Biochemist: What is the target, and where is the site?

Structural biologist: It is a DUF4398 domain-containing protein from Pseudomonas, and the site is a largely helical surface. The binder is a nanobody.

Biochemist: The target sequence is: MNIQRITSRARFSVGTLVIAAALSACAGAPIPDQQVSLSKDVVNRAVSAEAPQYAPLEMQAAQDKMFLIERALGEKNYPQARLLAEQIEVDANLAERKARTLK

The starting nanobody, numbered sequentially rather than by an antibody scheme, is: QVQLQESGGGLVQAGGSLRLSCAASGTIFSSRWTGWYRQAPGKEREFVATIGSGGFAFYADSVKGRFTISRDNAKNTVYLQMNSLKPEDTAVYYCAVPVGGPGGGNYWGQGTQVTVSS

Here is the predicted structure of the unmutated complex.
């Protein structure tokens, strides 16, 4: 029995299993509910400091991302929703600081 | 230019309800933060409620659970439903839209008087 023929069949079989295992590793990211909730709390704090009046550019940026985050959640693009939530926090924290300084 | 017109103010007994309206020309409310502010005699103007472009509503602590802000995009109108009114809610109520861009500021309406009697 030719050893090389057995080893060639085994190598093709192993290659197939590796491809199948790689595809299963693409499981989706978790729903970013805590980060989304925190981003809304930060915007609320900025609004309470009157940031729409004193930091309109930063509040507009946060507002635009709030539209995008709802779309990302609806599409189940949870990595994008998490990223947008983090960016909202940056914009809203800056907006709050500007409002408290200028007020 | 942006013009804002409030309506729906009046005299109401404590515990009663009023609905304020803010109609706009020269801007589209669905794309902008739109807020309600109030000023009682001898006091500074204070924040009441705002609704963001995504329809997210935010409230001052003194009105949470009693007031509801909403938007009708077809009418380009923002509403403030005021329930369980108290004498301390007596004020001139103003609609406001941020000017946008650097420097800040708001476009303001003329105001509508709300008077809550004991």
């Amino acid at each position: 029995m030719n050893i090389q023929r057995i080893t060639s069949r085994a190598r093709f079989s192993v290659g197939t299993l590796v491809i199948a295992a790689a595809l299963s590793a693409c499981a989706g990211a978790p729903i970013p509910d805590q980060q989304v909730s925190l981003s809304k709390d930060v915007v609320n704090r900025a609004v309470s400091a009157e940031a729409p009046q004193y930091a309109p550019l930063e509040m507009q940026a946060a507002q635009d991302k709030m539209f995008l985050i709802e779309r990302a959640l609806g599409e189940k693009n949870y990595p994008q929703a998490r990223l947008l939530a983090e960016q909202i926090e940056v914009d809203a924290n800056l907006a709050e600081r500007k409002a408290r300084t200028l007020k | 230019q942006v013009q804002l017109q409030e309506s729906g103010g009046g005299l109401v007994q404590a515990g009663g309800s009023l609905r304020l309206s803010c109609a706009a020309s020269g801007t589209i409310f669905s794309s902008r933060w739109t807020g309600w502010y109030r000023q009682a005699p001898g006091k500074e103007r204070e924040f009441v409620a705002t609704i963001g472009s995504g329809g997210f509503a935010f409230y001052a602590d003194s009105v949470k659970g009693r007031f509801t802000i909403s938007r009708d995009n077809a009418k380009n109108t923002v509403y403030l439903q005021m329930n369980s009114l108290k004498p301390e809610d007596t004020a001139v109520y103003y609609c406001a839209v941020p000017v946008g861009g650097p420097g800040g500021g708001n476009y303001w309406g003329q105001g509508t008087q709300v008077t809550v009697s004991s």

Structural biologist: All structures and binding outcomes here are computed, not measured. Each candidate is compared with the parent sequence, meaning the best design so far.

Biochemist: Could G100->D and N106->D, in the binder's CDR3, weaken the interaction?

Structural biologist: Yes, they likely weaken it. Both add negative charge, but neither this candidate nor the starting nanobody docks reliably, so no contact explains the result.

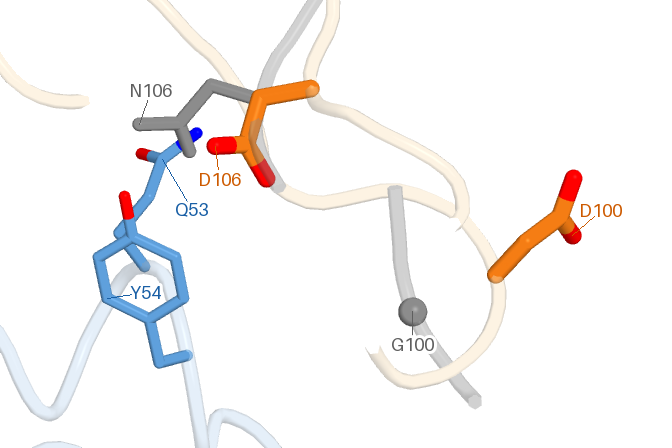
N106->D and G100->D near target Q53 and Y54, with the old binder overlaid on the new pose, old side chains gray, new ones orange and target residues blue. Only one of the repeated predictions is pictured each time, with dashes for its possible hydrogen bonds; a bond that most other predictions lack is treated as absent in the text.

Biochemist: Does N106->H alone make the binder less effective?

Structural biologist: Yes, it is predicted to be less effective. A ring replaces the small amide, and the binder's placement stays uncertain.

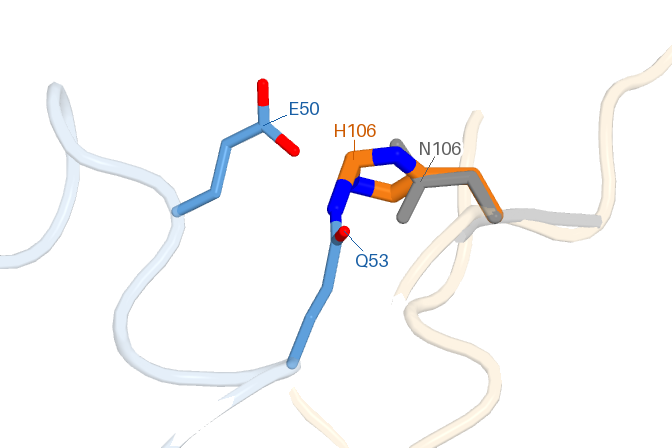
N106->H near target E50 and Q53, with the old binder overlaid on the new pose.

Biochemist: Should I expect F58->I, in CDR2, to leave binding intact or change it?

Structural biologist: Expect a change for the worse. Isoleucine keeps the hydrophobicity without the flat ring, though there is no dependable pose to show why that matters.

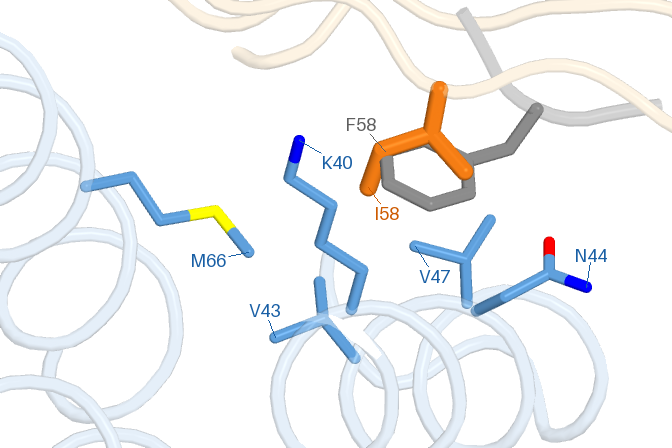
F58->I beside target V43, N44, V47 and M66.

Biochemist: Could F58->D weaken the interaction?

Structural biologist: Yes, it probably does. Aspartate is short, charged and costly to bury, but the docking is too uncertain to confirm that explanation.

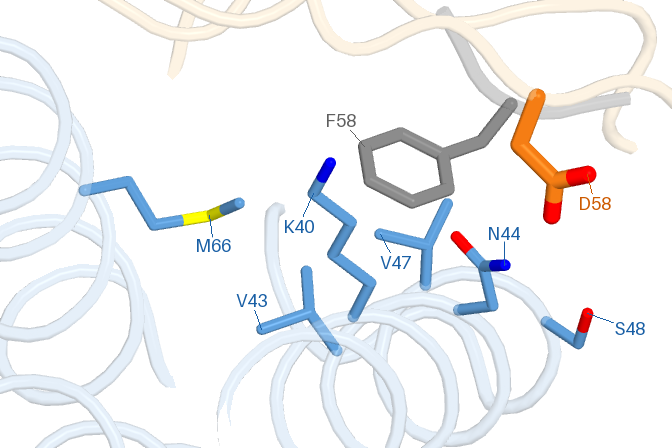
F58->D beside target K40, V43, V47 and M66.

Biochemist: Do S31->N in CDR1, G52->D in CDR2 and P102->L in CDR3 make binding less effective?

Structural biologist: Yes, according to the prediction. Replacing glycine and proline can alter loop shape, but no reliable pose emerges and the mutations' effects cannot be separated.

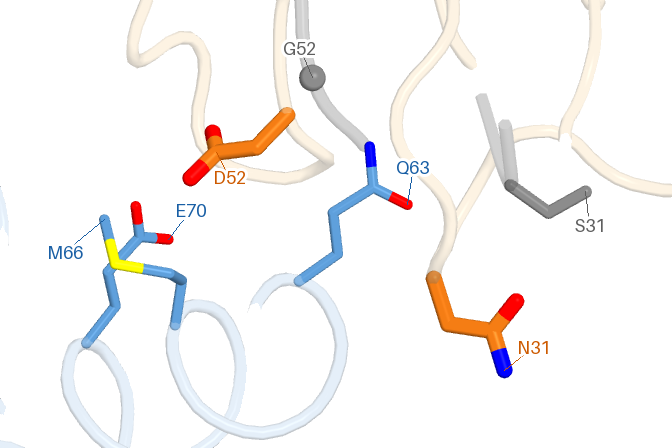
G52->D and S31->N, shown with target Q63, M66 and E70.

Biochemist: Would F56->M, in CDR2, preserve binding or change it?

Structural biologist: Predicted binding gets worse. A flexible hydrophobic chain replaces a rigid ring, in a binder that still has no clear placement.

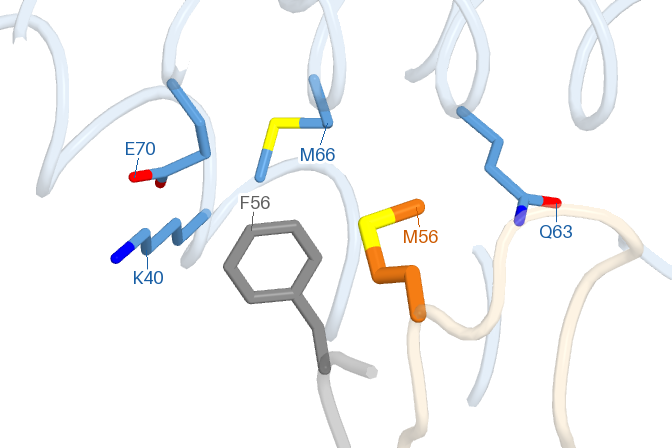
F56->M near target Q63, M66 and E70.

Biochemist: Could S31->N, G54->F and F58->R weaken the interaction?

Structural biologist: Yes, that is likely. CDR2 gains bulk and positive charge, but there are no trustworthy contacts to interpret. The starting nanobody remains the parent sequence.

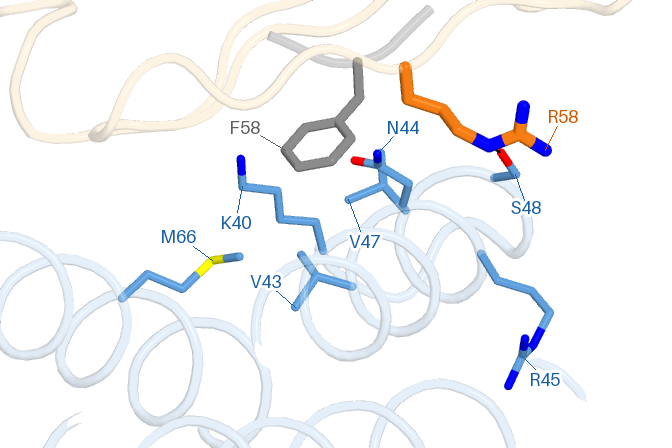
F58->R beside target V43, N44, R45 and M66.

Biochemist: Do S53->H and G54->A in CDR2, with G100->Y in CDR3, make the binder less effective?

Structural biologist: No, it is predicted to be more effective, and a well-defined pose appears. Binder H53 and A54 both rest against target Q63 and form backbone hydrogen bonds with it, while Y100 lies against target P56. Glutamine's amide can both donate and accept hydrogen bonds, and aromatic rings pair well with proline. The mutations share the credit, and this becomes the parent sequence.

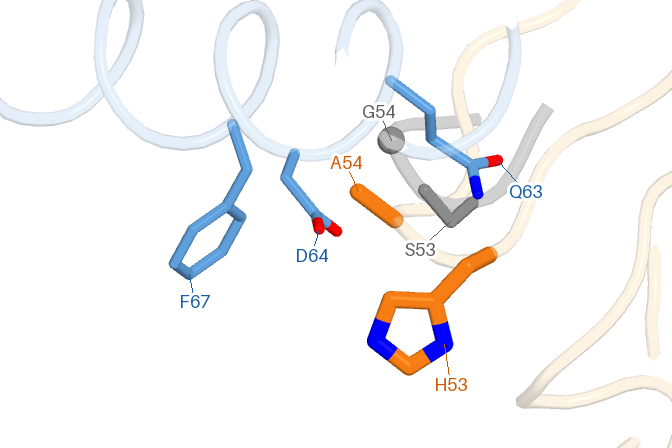
S53->H and G54->A beside target Q63, D64 and F67.

Biochemist: Should I expect H53->I, with G104->T in CDR3, to leave binding intact?

Structural biologist: No, expect it to be far worse. In the parent sequence, H53 engages target Q63 and G104 just grazes target Q53; now the pose is unreliable. Isoleucine may suit those polar surroundings poorly, or threonine may restrict the loop.

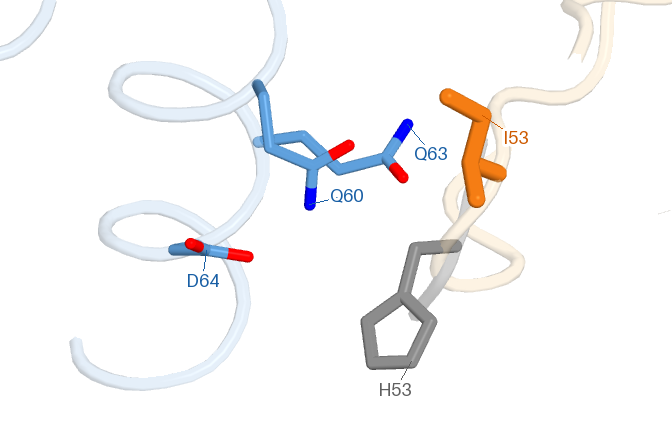
H53->I beside target Q60, Q63 and D64.

Biochemist: Could G52->H, with P98->S and V99->S in CDR3, weaken the interaction?

Structural biologist: Yes, it likely weakens greatly. Binder P98 sits against target P52, while G52 and V99 only brush target Q63 and Q53, respectively. The candidate no longer docks convincingly, perhaps because histidine crowds CDR2 or the serines loosen CDR3.

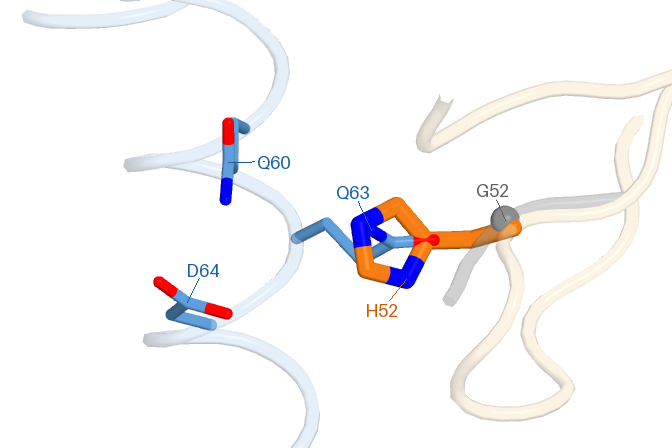
G52->H near target Q60, Q63 and D64, overlaid on the parent sequence's pose.

Biochemist: Does the reversion A54->G make the binder less effective?

Structural biologist: Yes, far less effective in the prediction. A54 touches target Q63 and makes a backbone hydrogen bond to it, and with glycine the whole pose becomes uncertain. This isolates alanine's importance in this background. Its methyl group probably adds packing and steadies the backbone.

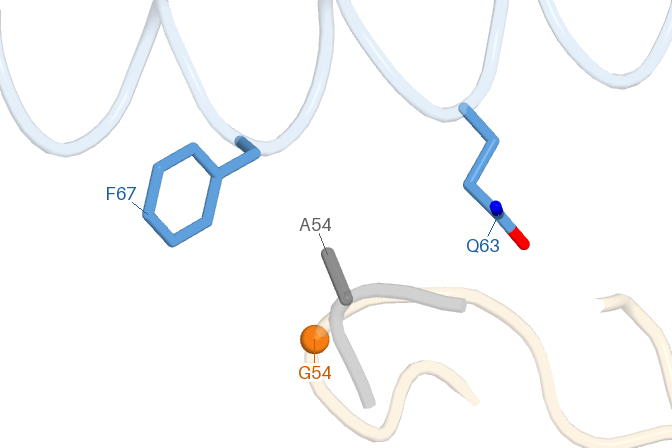
A54->G beside target Q63 and F67.

Biochemist: Would F58->T leave binding intact or change it?

Structural biologist: It should change for the worse, by a wide margin. Binder F58 covers target V43, N44 and M66, whereas threonine gives no dependable pose. Since isoleucine and aspartate also fare badly, I infer that this mostly hydrophobic patch prefers a broad ring.

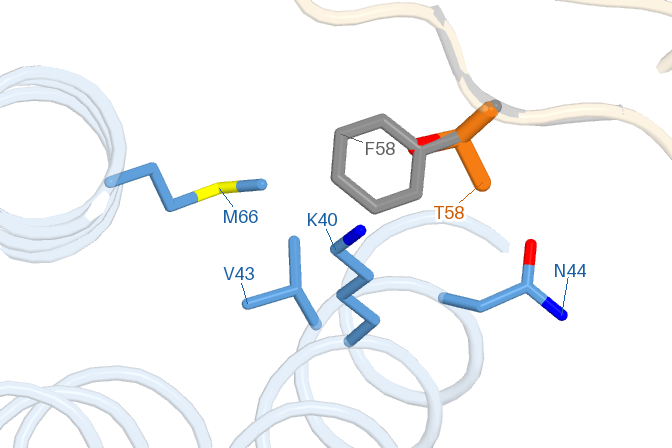
F58->T near target V43, N44 and M66, overlaid on the parent sequence's pose.

Biochemist: Could W33->F in CDR1, with F58->E and N106->L, weaken the interaction?

Structural biologist: Yes, a large weakening is predicted. Binder W33 spans target V47, P52, M59 and Q63, F58 covers its patch, and N106 hydrogen-bonds to target Q53. The mutations shrink one ring, swap another for a charge and remove an amide. Any of these could explain why the pose dissolves.

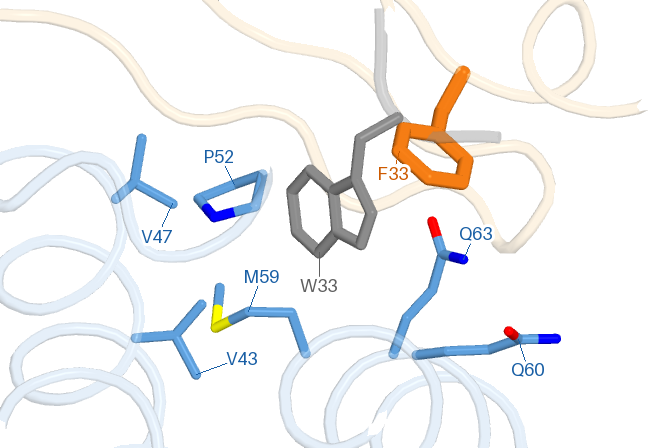
W33->F near target V47, P52, M59 and Q63, overlaid on the parent sequence's pose.

Biochemist: Do F56->Y, Y100->R and N106->D make the binder less effective?

Structural biologist: Yes, much less so by prediction, and its placement becomes doubtful. Binder F56 lies against target M66, F67 and E70, and Y100 against P56. Arginine gives up the ring-to-proline contact, and aspartate cannot donate a hydrogen bond to target Q53 as asparagine can. The added hydroxyl at 56 cannot be judged separately.

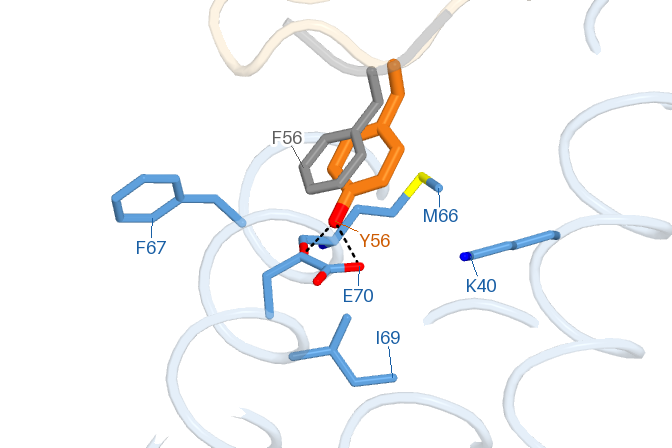
F56->Y beside target M66, F67 and E70.

Biochemist: Should I expect N106->Q to leave binding intact or change it?

Structural biologist: Expect a change for the better. Like asparagine, glutamine touches target Q53 and hydrogen-bonds to it, and its extra reach may ease the fit. Yet binder T50, H53 and P98 lose their packing against target V47, Q63 and P52, respectively, so the contacts do not fully explain the gain. Q106 joins the parent sequence.

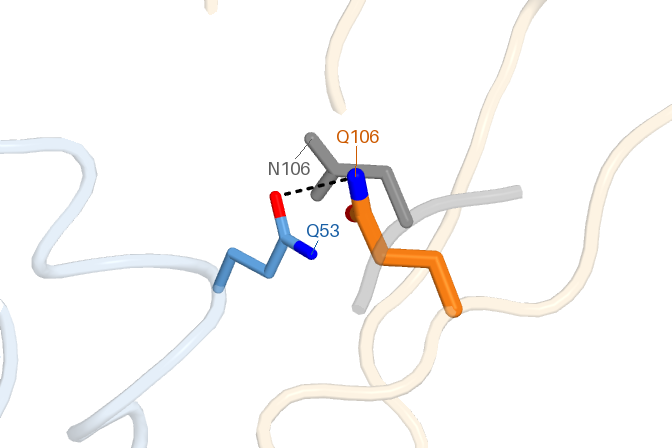
N106->Q beside target Q53.

Biochemist: Could G52->K and G55->K, both in CDR2, weaken the interaction?

Structural biologist: Yes, they likely weaken it severely. Binder G52 skims target Q63, and G55 makes a backbone hydrogen bond to it. With the lysines, no credible pose remains. Long, charged chains may not fit where the loop approaches the helix so closely.

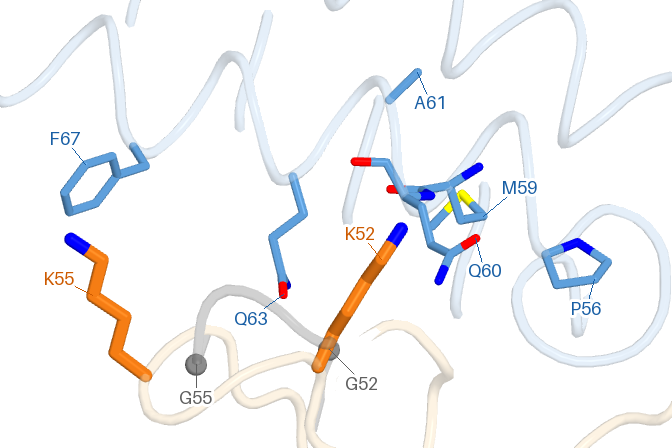
G52->K and G55->K near target Q60, Q63 and F67, overlaid on the parent sequence's pose.

Biochemist: Does I28->T, in CDR1, make the binder less effective?

Structural biologist: No, the prediction is that it becomes more effective. Neither residue touches the target consistently, so the effect is presumably indirect. Binder W33 gains contact with target P56 and loses V47, P98 reaches target Q53, and Y100 reaches L57. Binder S31 gives up a backbone hydrogen bond to target Q60. T28 is carried forward.

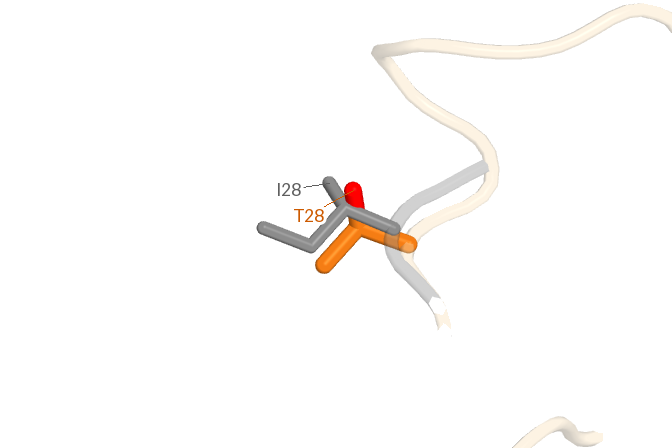
I28->T, with no target residue close enough to be drawn.

Biochemist: Would F29->L in CDR1, with F56->M, preserve binding or change it?

Structural biologist: Predicted binding changes greatly for the better, and both enter the parent sequence. Position 29 has no lasting target contact either way. M56 keeps the backbone hydrogen bond to target Q63 and the packing against Q63, M66 and F67, but drops the contact with E70.

Elsewhere, binder W33 gains a hydrogen bond to the backbone of target P56, and framework Y37 meets target E50 and Q53. H53 loses its backbone hydrogen bond to Q63, and G104 and Q106 lose their hydrogen bonds to target Q53. Flexible methionine may help the binder reseat, but F56->M alone fares worse in the starting nanobody, so the gain may depend on L29 or the earlier mutations.

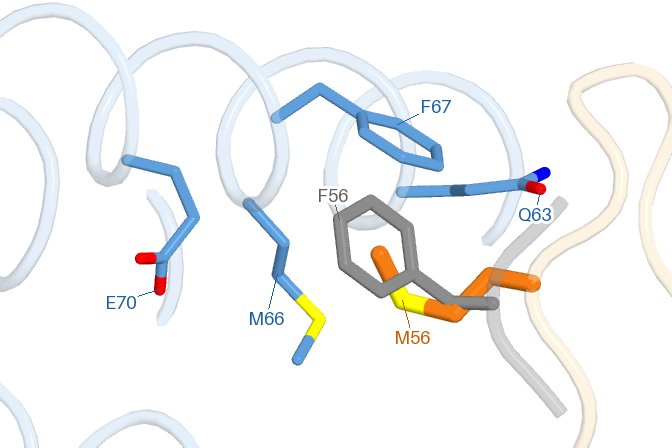
F56->M beside target Q63, M66, F67 and E70.

Biochemist: Could G52->S and F58->Y weaken the interaction?

Structural biologist: Yes, they likely do. Where glycine only grazes target Q63, S52 presses against it and forms a hydrogen bond. Y58 also contacts and hydrogen-bonds to Q63, keeping V43 and V47 but losing M66. Meanwhile, binder H53 and A54 lose hydrogen bonds to Q63, and W33 loses its bond to the backbone of target P56. The new hydroxyls seem to compete with an existing network, so neither mutation is kept.

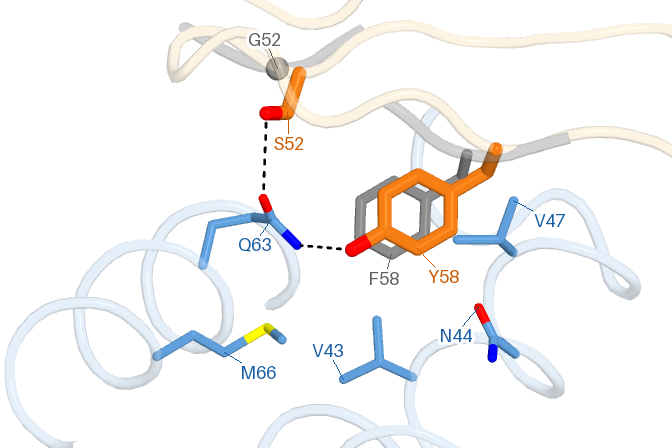
F58->Y and G52->S beside target V43, V47, Q63 and M66.

Biochemist: Which design is best overall?

Structural biologist: The one carrying I28->T, F29->L, S53->H, G54->A, F56->M, G100->Y and N106->Q. It has a confidently modelled interface and is predicted to bind far better than the start.

Its sequence is: QVQLQESGGGLVQAGGSLRLSCAASGTTLSSRWTGWYRQAPGKEREFVATIGHAGMAFYADSVKGRFTISRDNAKNTVYLQMNSLKPEDTAVYYCAVPVYGPGGGQYWGQGTQVTVSS

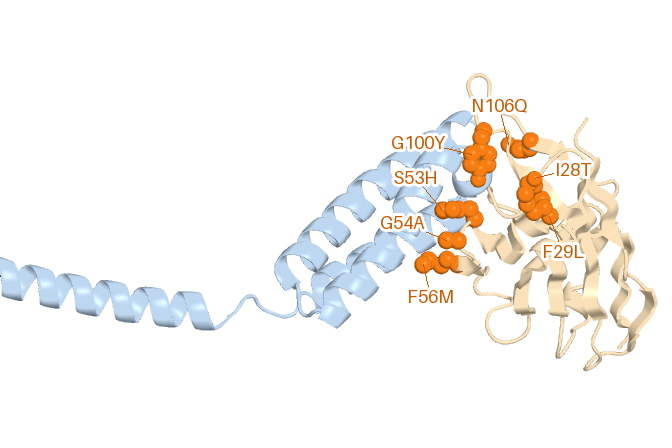
The whole final complex, with the target pale blue, the binder pale orange and side chains that differ from the start as orange spheres.

Biochemist: What does this target want from a binder?

Structural biologist: The predictions favor a close-fitting CDR2 around target Q63. Binder A54, G55 and M56 make backbone hydrogen bonds to it, with alanine clearly preferred over glycine at 54. Polar H53 hydrogen-bonds to target Q63 and D64.

Around that center, they favor hydrophobic and aromatic side chains: binder M56 against target M66 and F67, F58 over V43, V47 and M66, and framework F47 against V47. Binder W33 spans target P52, P56, M59 and Q63, while Y100 covers P56 and L57. Binder Y37, P98 and Q106 surround target Q53, with glutamine the preferred residue among those tried at 106. T28 helps without a steady contact.

They disfavor replacing the ring at binder 58 with a smaller or charged side chain. They also disfavor filling in the glycines at 52 and 55, although that evidence comes only from combined mutations. Extra hydrogen bonds to Q63 appear to be a poor trade when they displace those already there.